# Refining a minibinder against an Alphaproteobacteria toxin

The target is a toxin from Alphaproteobacteria, possibly just one domain of it.

Target sequence: MPASNLTAYRLTPAAQCDLEDIWLYTAQTWSMAQADRYTDIIEDTFDRLLFMPEMARERPEFDPPVRIHPSSRHLIIYRVEQDQLIILRVLGAGQDWQTILRAADQ

Starting binder sequence: SREERIERLERIAQKLIGAVLEAKRERRKLLREGGDSEEARRRAREIGEREAAAVRELLKELQ

Here is the predicted structure of the unmutated complex.
Amino acid sequence: MPASNLTAYRLTPAAQCDLEDIWLYTAQTWSMAQADRYTDIIEDTFDRLLFMPEMARERPEFDPPVRIHPSSRHLIIYRVEQDQLIILRVLGAGQDWQTILRAADQ
Amino acid sequence: SREERIERLERIAQKLIGAVLEAKRERRKLLREGGDSEEARRRAREIGEREAAAVRELLKELQ
């Protein structure tokens, strides 16, 4: 059974801002109800990753390596550190996420 | 100026959206950890009321 014993996840400030932007865009484009539903789906995916964080492989082309898992039209960028799941970013699948992540490498 | 007012409204909206998302995450965590306990459900309702208040404030600011 590969289910993890991780007890919590957290979002970096950048990831929190990503979700806020997604909520606002969705609410402006469709409705507040749609924004709630869409961000709830993303949060459900966080819970699944907490349960099985190795669902996505580590990507060594980034330093430090990250894992990338899709949720609807977005990609969840995350890492496991010190028994904690850390959500680094939530980026649009059509965005230039590779360049964005490379800038975060410093 | 009109530009300053728009920027202030955007900051307010972002803070309220943040409050909504944080409340939702807190409620998810509480129910995940507490399950069906009466205390967990009571606290989840309190968190939900904070969320609803933030949504109402957002609607007022956006008119």

Every structure and binding outcome here is a computer prediction, not a measurement.

## The binder's first helix

The first mutant carries A13→L and G18→K. In the starting binder, our baseline, A13 has no steady contact and G18 only grazes target Q16 and E20. It ranks about the same. L13 now rests on target L24 and K18 on target E20, but the binder's second helix loses its contacts with target W23 and M32. Gains and losses may cancel, and neither edit is kept.

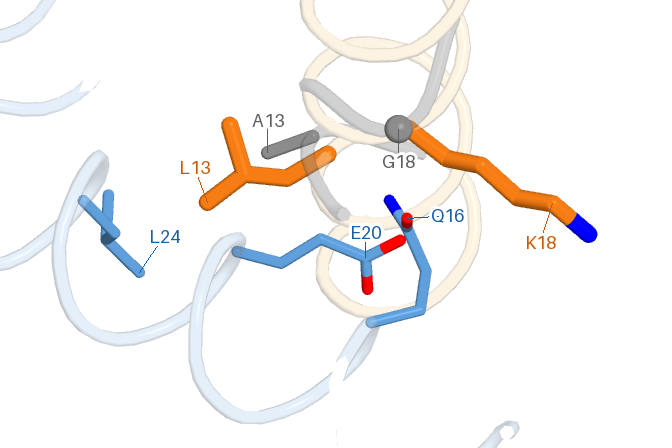
G18→K and A13→L near target Q16, E20 and L24, with old side chains gray, new ones orange and target residues blue. Only one of the repeated predictions is pictured each time, with dashes for its possible hydrogen bonds; only those that persist from model to model count as bonds in the text.

Next come I17→F, L21→W and E22→R. I17 lies against target E20, W23 and L24, L21 nestles among target L19, E20, W23 and T39, and E22 brushes target Q16. This mutant ranks worse and cannot be placed reliably on the target. The new rings may crowd the surface around target W23, though no edit can be singled out.

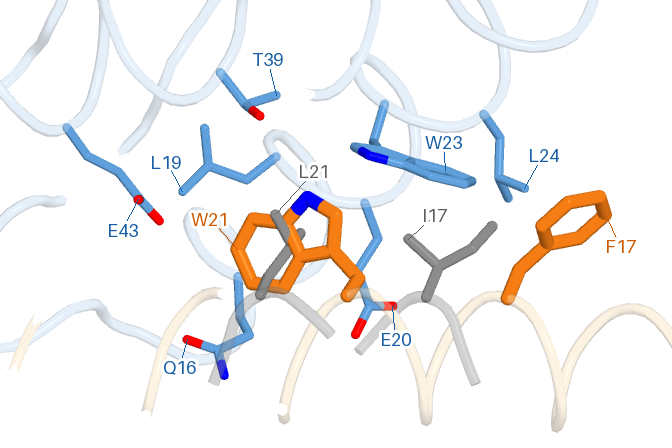
L21→W and I17→F beside target L19, E20, W23, L24 and T39.

Another mutant combines Q14→K, I17→G and K24→R. Q14 hydrogen-bonds to target E20, I17 covers target W23 and L24, and K24 forms a salt bridge with target D40. It ranks better, and all three edits enter the baseline. K14 pairs with target D21, while G17 gives up most of the isoleucine's contact. R24 bridges target D36 and D40 and hydrogen-bonds to T39 and the D36 backbone. Arginine's broad, charged tip can serve several oxygens at once, which plausibly helps, but the edits share the credit.

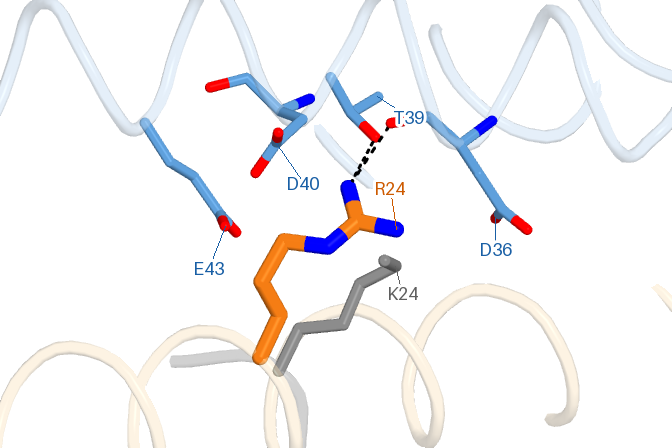
K24→R among target D36, T39, D40 and E43.

## Around the target's acidic stripe

V20→S and R32→Y follow. Binder V20 hardly reaches target D36, whereas R32 pairs with target D47 and leans on L50. The mutant ranks far worse, with no dependable bound structure. Tyrosine cannot form that salt bridge, and serine may weaken the binder's helix, so either could be responsible.

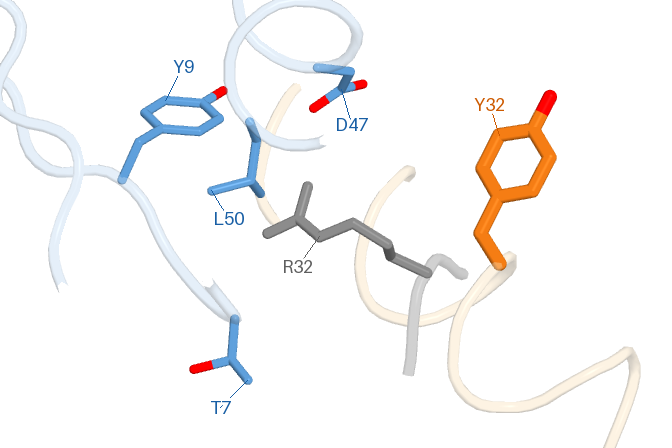
R32→Y, overlaid on the baseline pose, near target T7, Y9, D47 and L50.

K14→Y and R25→K alter two basic residues. K14 pairs with target D21, and R25 lies across target Y9 and L11, hydrogen-bonding to Q16 and pairing with E43. The result ranks far worse, and its position on the target is uncertain. Lysine retains the charge at 25, so arginine's reach and flat tip may matter, although the charge lost at 14 clouds that inference.

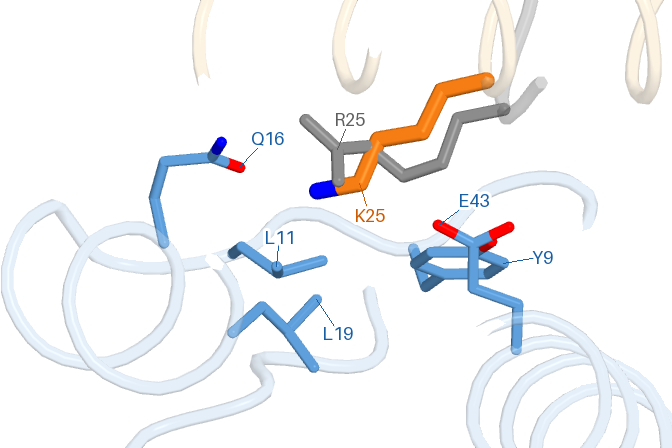
R25→K, overlaid on the baseline pose, near target Y9, L11, Q16 and E43.

The next mutant has A13→I, L16→E and R28→Y. A13 skims target W23 and L24, and binder L16 has no steady partner. R28 forms salt bridges with target D40, E43, D44 and D47. This combination ranks far worse and yields no trustworthy complex. Removing a positive charge from that acidic stripe is a likely cause, and the added glutamate may also be repelled.

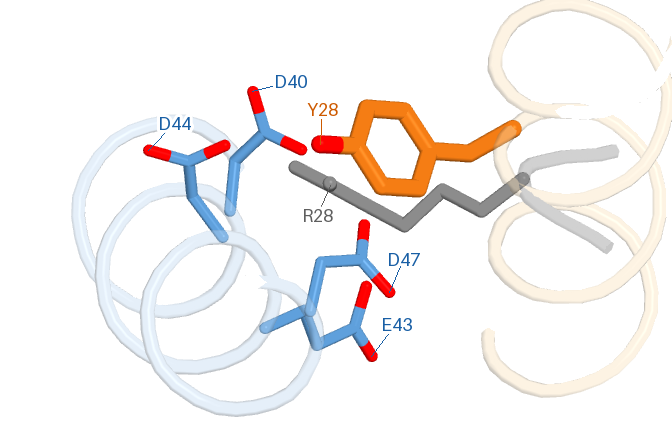
R28→Y, overlaid on the baseline pose, facing target D40, E43, D44 and D47.

E10→V, G18→H and R28→H change that same arginine, together with E10, which grazes target L24 and Q28, and G18, just within reach of target Q16 and E20. The mutant ranks far worse, again without a clear binding mode. Histidine is short and mostly neutral, so it probably cannot stand in for R28, though the other edits may contribute.

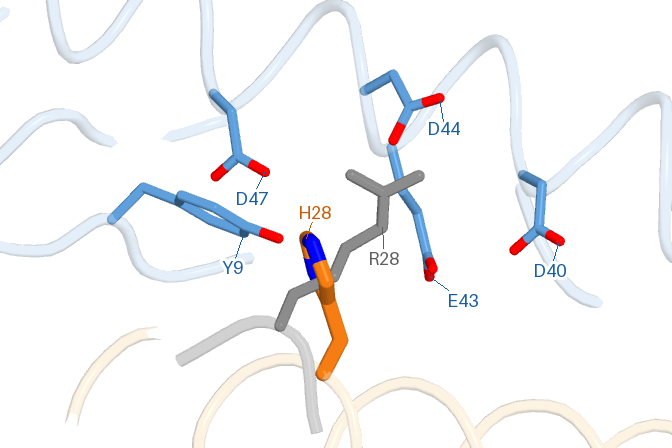
R28→H near target D40, E43, D44 and D47.

E10→F and R25→L put hydrophobic side chains in place of the lightly engaged E10 and the arginine spanning target Y9, L11, Q16 and E43. This pair ranks far worse, and no reliable pose emerges. Leucine could suit target L11, but offers nothing to Q16 or E43, which may explain the drop.

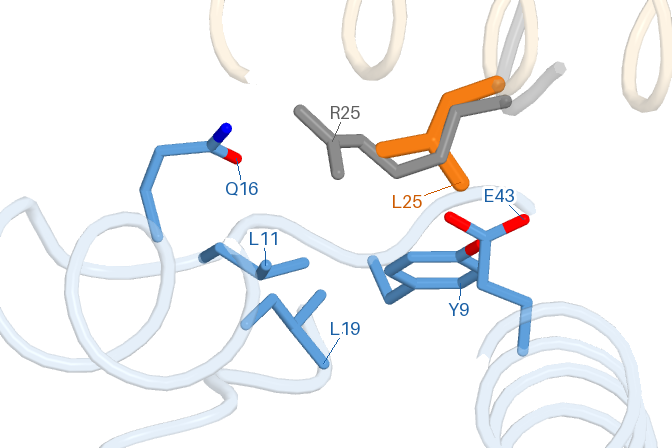
R25→L, overlaid on the baseline pose, near target Y9, L11, Q16 and E43.

G18→N, R24→H and R25→W come together. G18 contributes little contact, R24 engages target D36, T39 and D40, and R25 reaches from target Y9 to E43. The mutant ranks far worse, leaving the complex unresolved. Exchanging neighboring arginines for rings probably costs both charge attraction and fit.

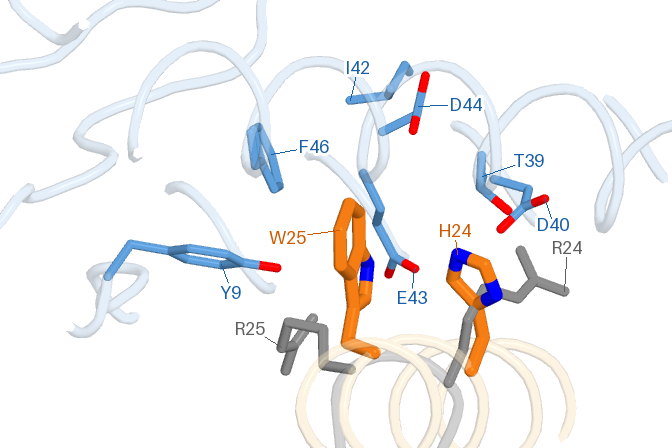
R24→H and R25→W, overlaid on the baseline pose, near target Y9, T39, D40 and E43.

## From target W23 to D40

A13→L is now tried alone, replacing the alanine that skims target W23 and L24. It ranks better and joins the baseline. L13 settles against both residues, so the gain likely comes from covering hydrophobic surface. The same edit brought no net gain alongside G18→K in the starting binder, where I17 still occupied this patch, so context may matter.

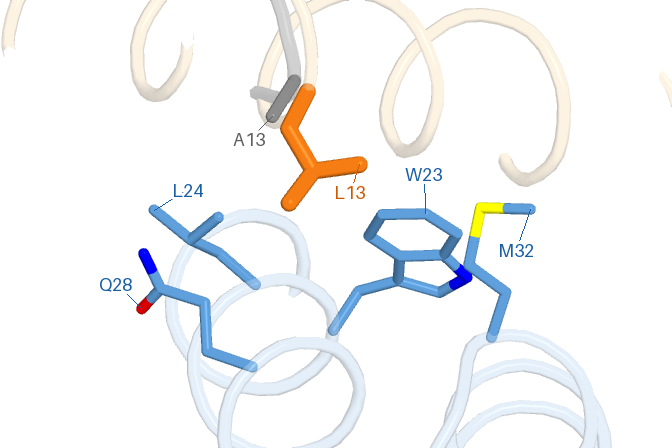
A13→L beside target W23, L24, Q28 and M32.

The following edits are K14→Q, E22→K and R24→K. K14 pairs with target D21, E22 brushes target Q16, and R24 now bridges target D40 and E43. The mutant ranks worse. Q14 loses the salt bridge and K22 finds no steady partner. K24 keeps the hydrogen bonds and the link to target D40, but not to E43. A thinner network of charge pairs is a plausible cause.

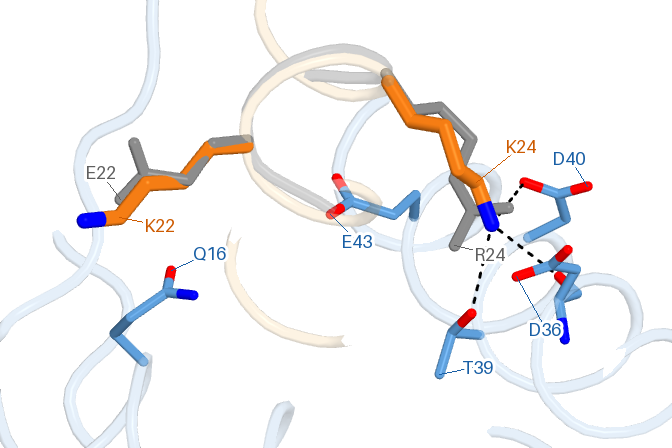
R24→K and E22→K with target Q16, D36, T39, D40 and E43.

G17→R and R25→L change a glycine that scarcely meets target W23 and the arginine touching target Y9, L11 and Q16. This mutant ranks far worse, with no convincing placement. Arginine may be too bulky at 17, but every mutant lacking R25 has fared badly, which points to its loss.

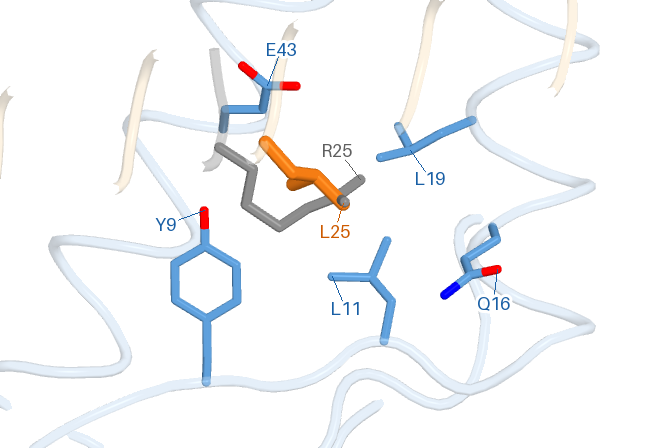
R25→L near target Y9, L11, Q16, L19 and E43.

R24→N is a lone edit to the residue linking target D36, T39, D40 and E43. It ranks far worse, and the bound arrangement becomes uncertain. Asparagine can hydrogen-bond but is short and neutral, suggesting that this site needs reach and positive charge.

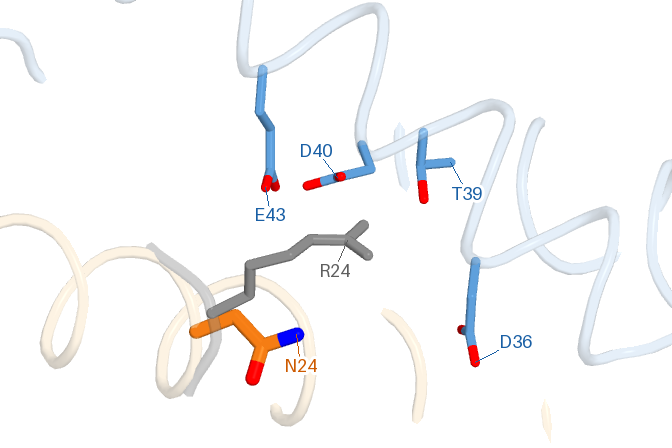
R24→N, overlaid on the baseline pose, near target D36, T39, D40 and E43.

## Near target E20

G18→K and E22→R replace residues that only graze target E20 and Q16, respectively. The mutant ranks better, and both edits are carried forward. K18 lies against target E20, while R22 has no steady contact. Binder L13 extends to target M32 and R24 regains target D36, although K14 trades target E20 and D21 for L24. Extra positive charge facing an acidic surface may be the benefit, but neither edit is isolated.

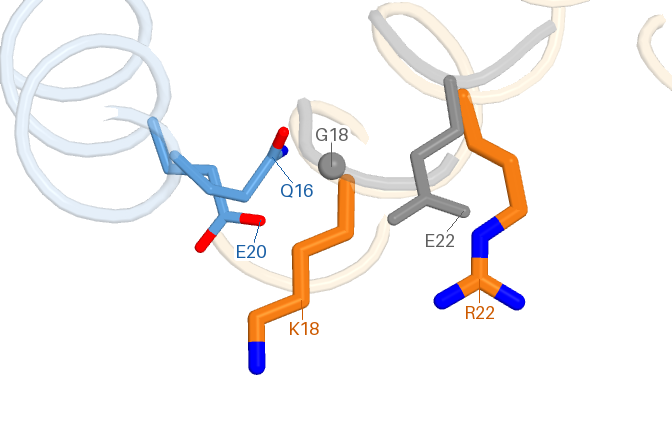
G18→K and E22→R near target Q16 and E20.

L21→Y alone changes the leucine seated among target L19, E20, W23 and T39. It ranks far worse. Tyrosine keeps those neighbors and even hydrogen-bonds to target E43, but the binder shifts and L13 loses target W23, L24 and M32. The ring appears too large for the site, as tryptophan may have been earlier.

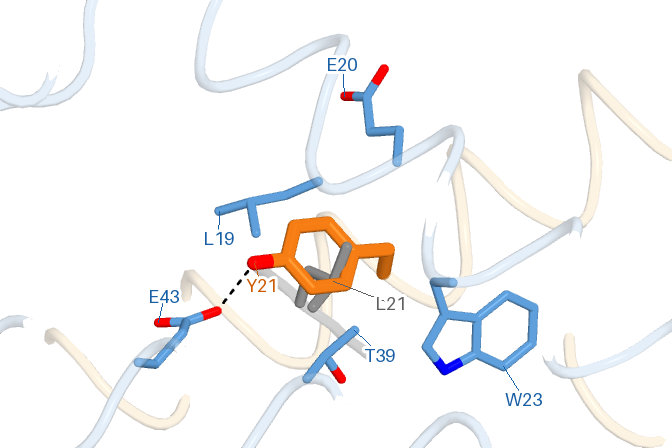
L21→Y among target L19, E20, W23, T39 and E43.

## The helix face and the loop beyond it

E10→M and R24→H replace a glutamate at the fringe of target L24 and Q28, and the arginine bridging target D36, D40 and E43. The pair ranks worse. M10 only brushes target Q28. H24 touches target D36 and hydrogen-bonds to D40 but forms no salt bridges, the likeliest cause of the decline. Binder L13 also slips off target W23 and M32.

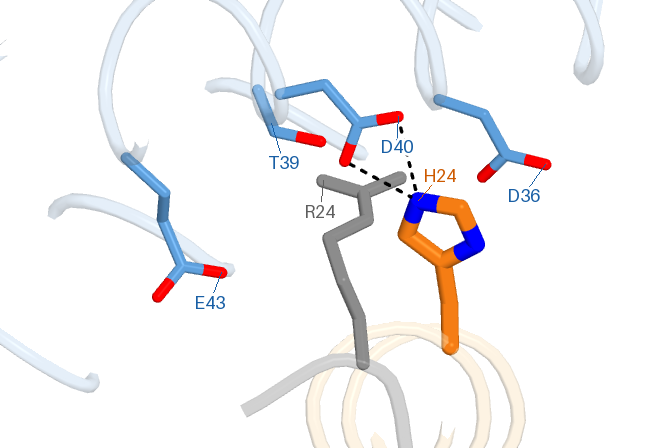
R24→H beside target D36, T39, D40 and E43.

A19→V and D36→G alter binder residues in the first helix and the loop, neither in steady contact with the target. The mutant ranks better and becomes the baseline. The new residues make no steady contact either, though binder L16 now rests on target W23. Contacts do not readily explain the gain; removing a negative charge or subtly adjusting the fold may help.

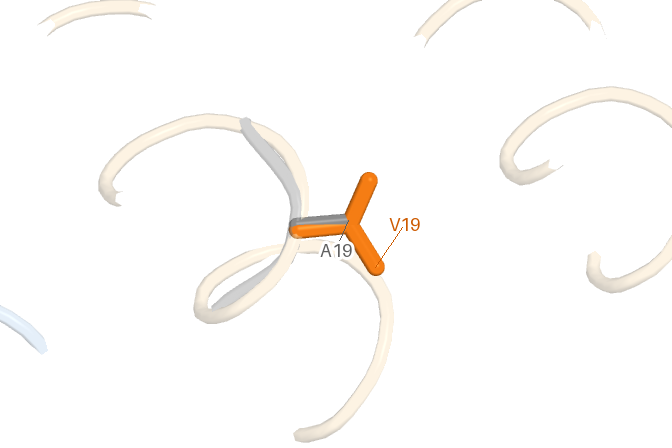
A19→V, with no target residue close enough to be drawn.

## What this target wants from a binder

That last mutant is the best overall. It ranks far better than the start and has a confidently predicted interface, carrying A13→L, Q14→K, I17→G, G18→K, A19→V, E22→R, K24→R and D36→G.

Final binder sequence: SREERIERLERILKKLGKVVLRARRERRKLLREGGGSEEARRRAREIGEREAAAVRELLKELQ

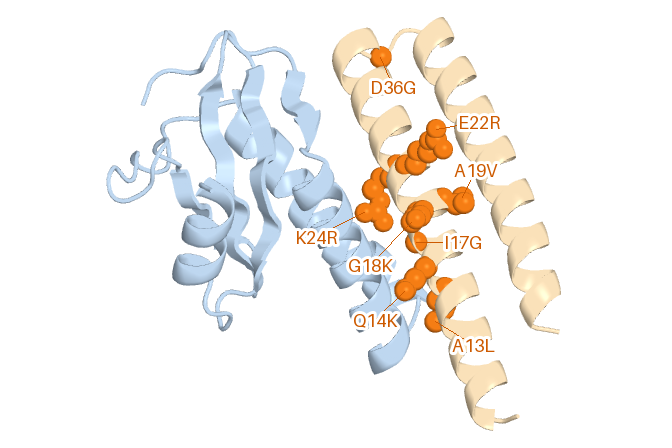
The final complex, with the target pale blue, the binder pale orange and side chains that differ from the start as orange spheres.

The predictions favor a helix with arginines at binder positions 24, 28 and 32, following the target's acidic stripe from D36 to D47. They also favor arginine at 25, against target L11 and Q16. The evidence is most direct for R24, since the other arginines were only changed alongside further edits.

On the hydrophobic side, the predictions favor leucine at binder position 13, covering target W23, L24 and M32, and at 21, between target L19, W23 and T39. Binder L16 adds contact with target W23. Positive residues at binder positions 14, 18 and 22 accompany gains, though their individual worth is unknown.

The changes to avoid are shorter or neutral replacements for the interface arginines, and large rings at binder position 21, where even an added hydrogen bond does not offset the predicted loss of packing elsewhere.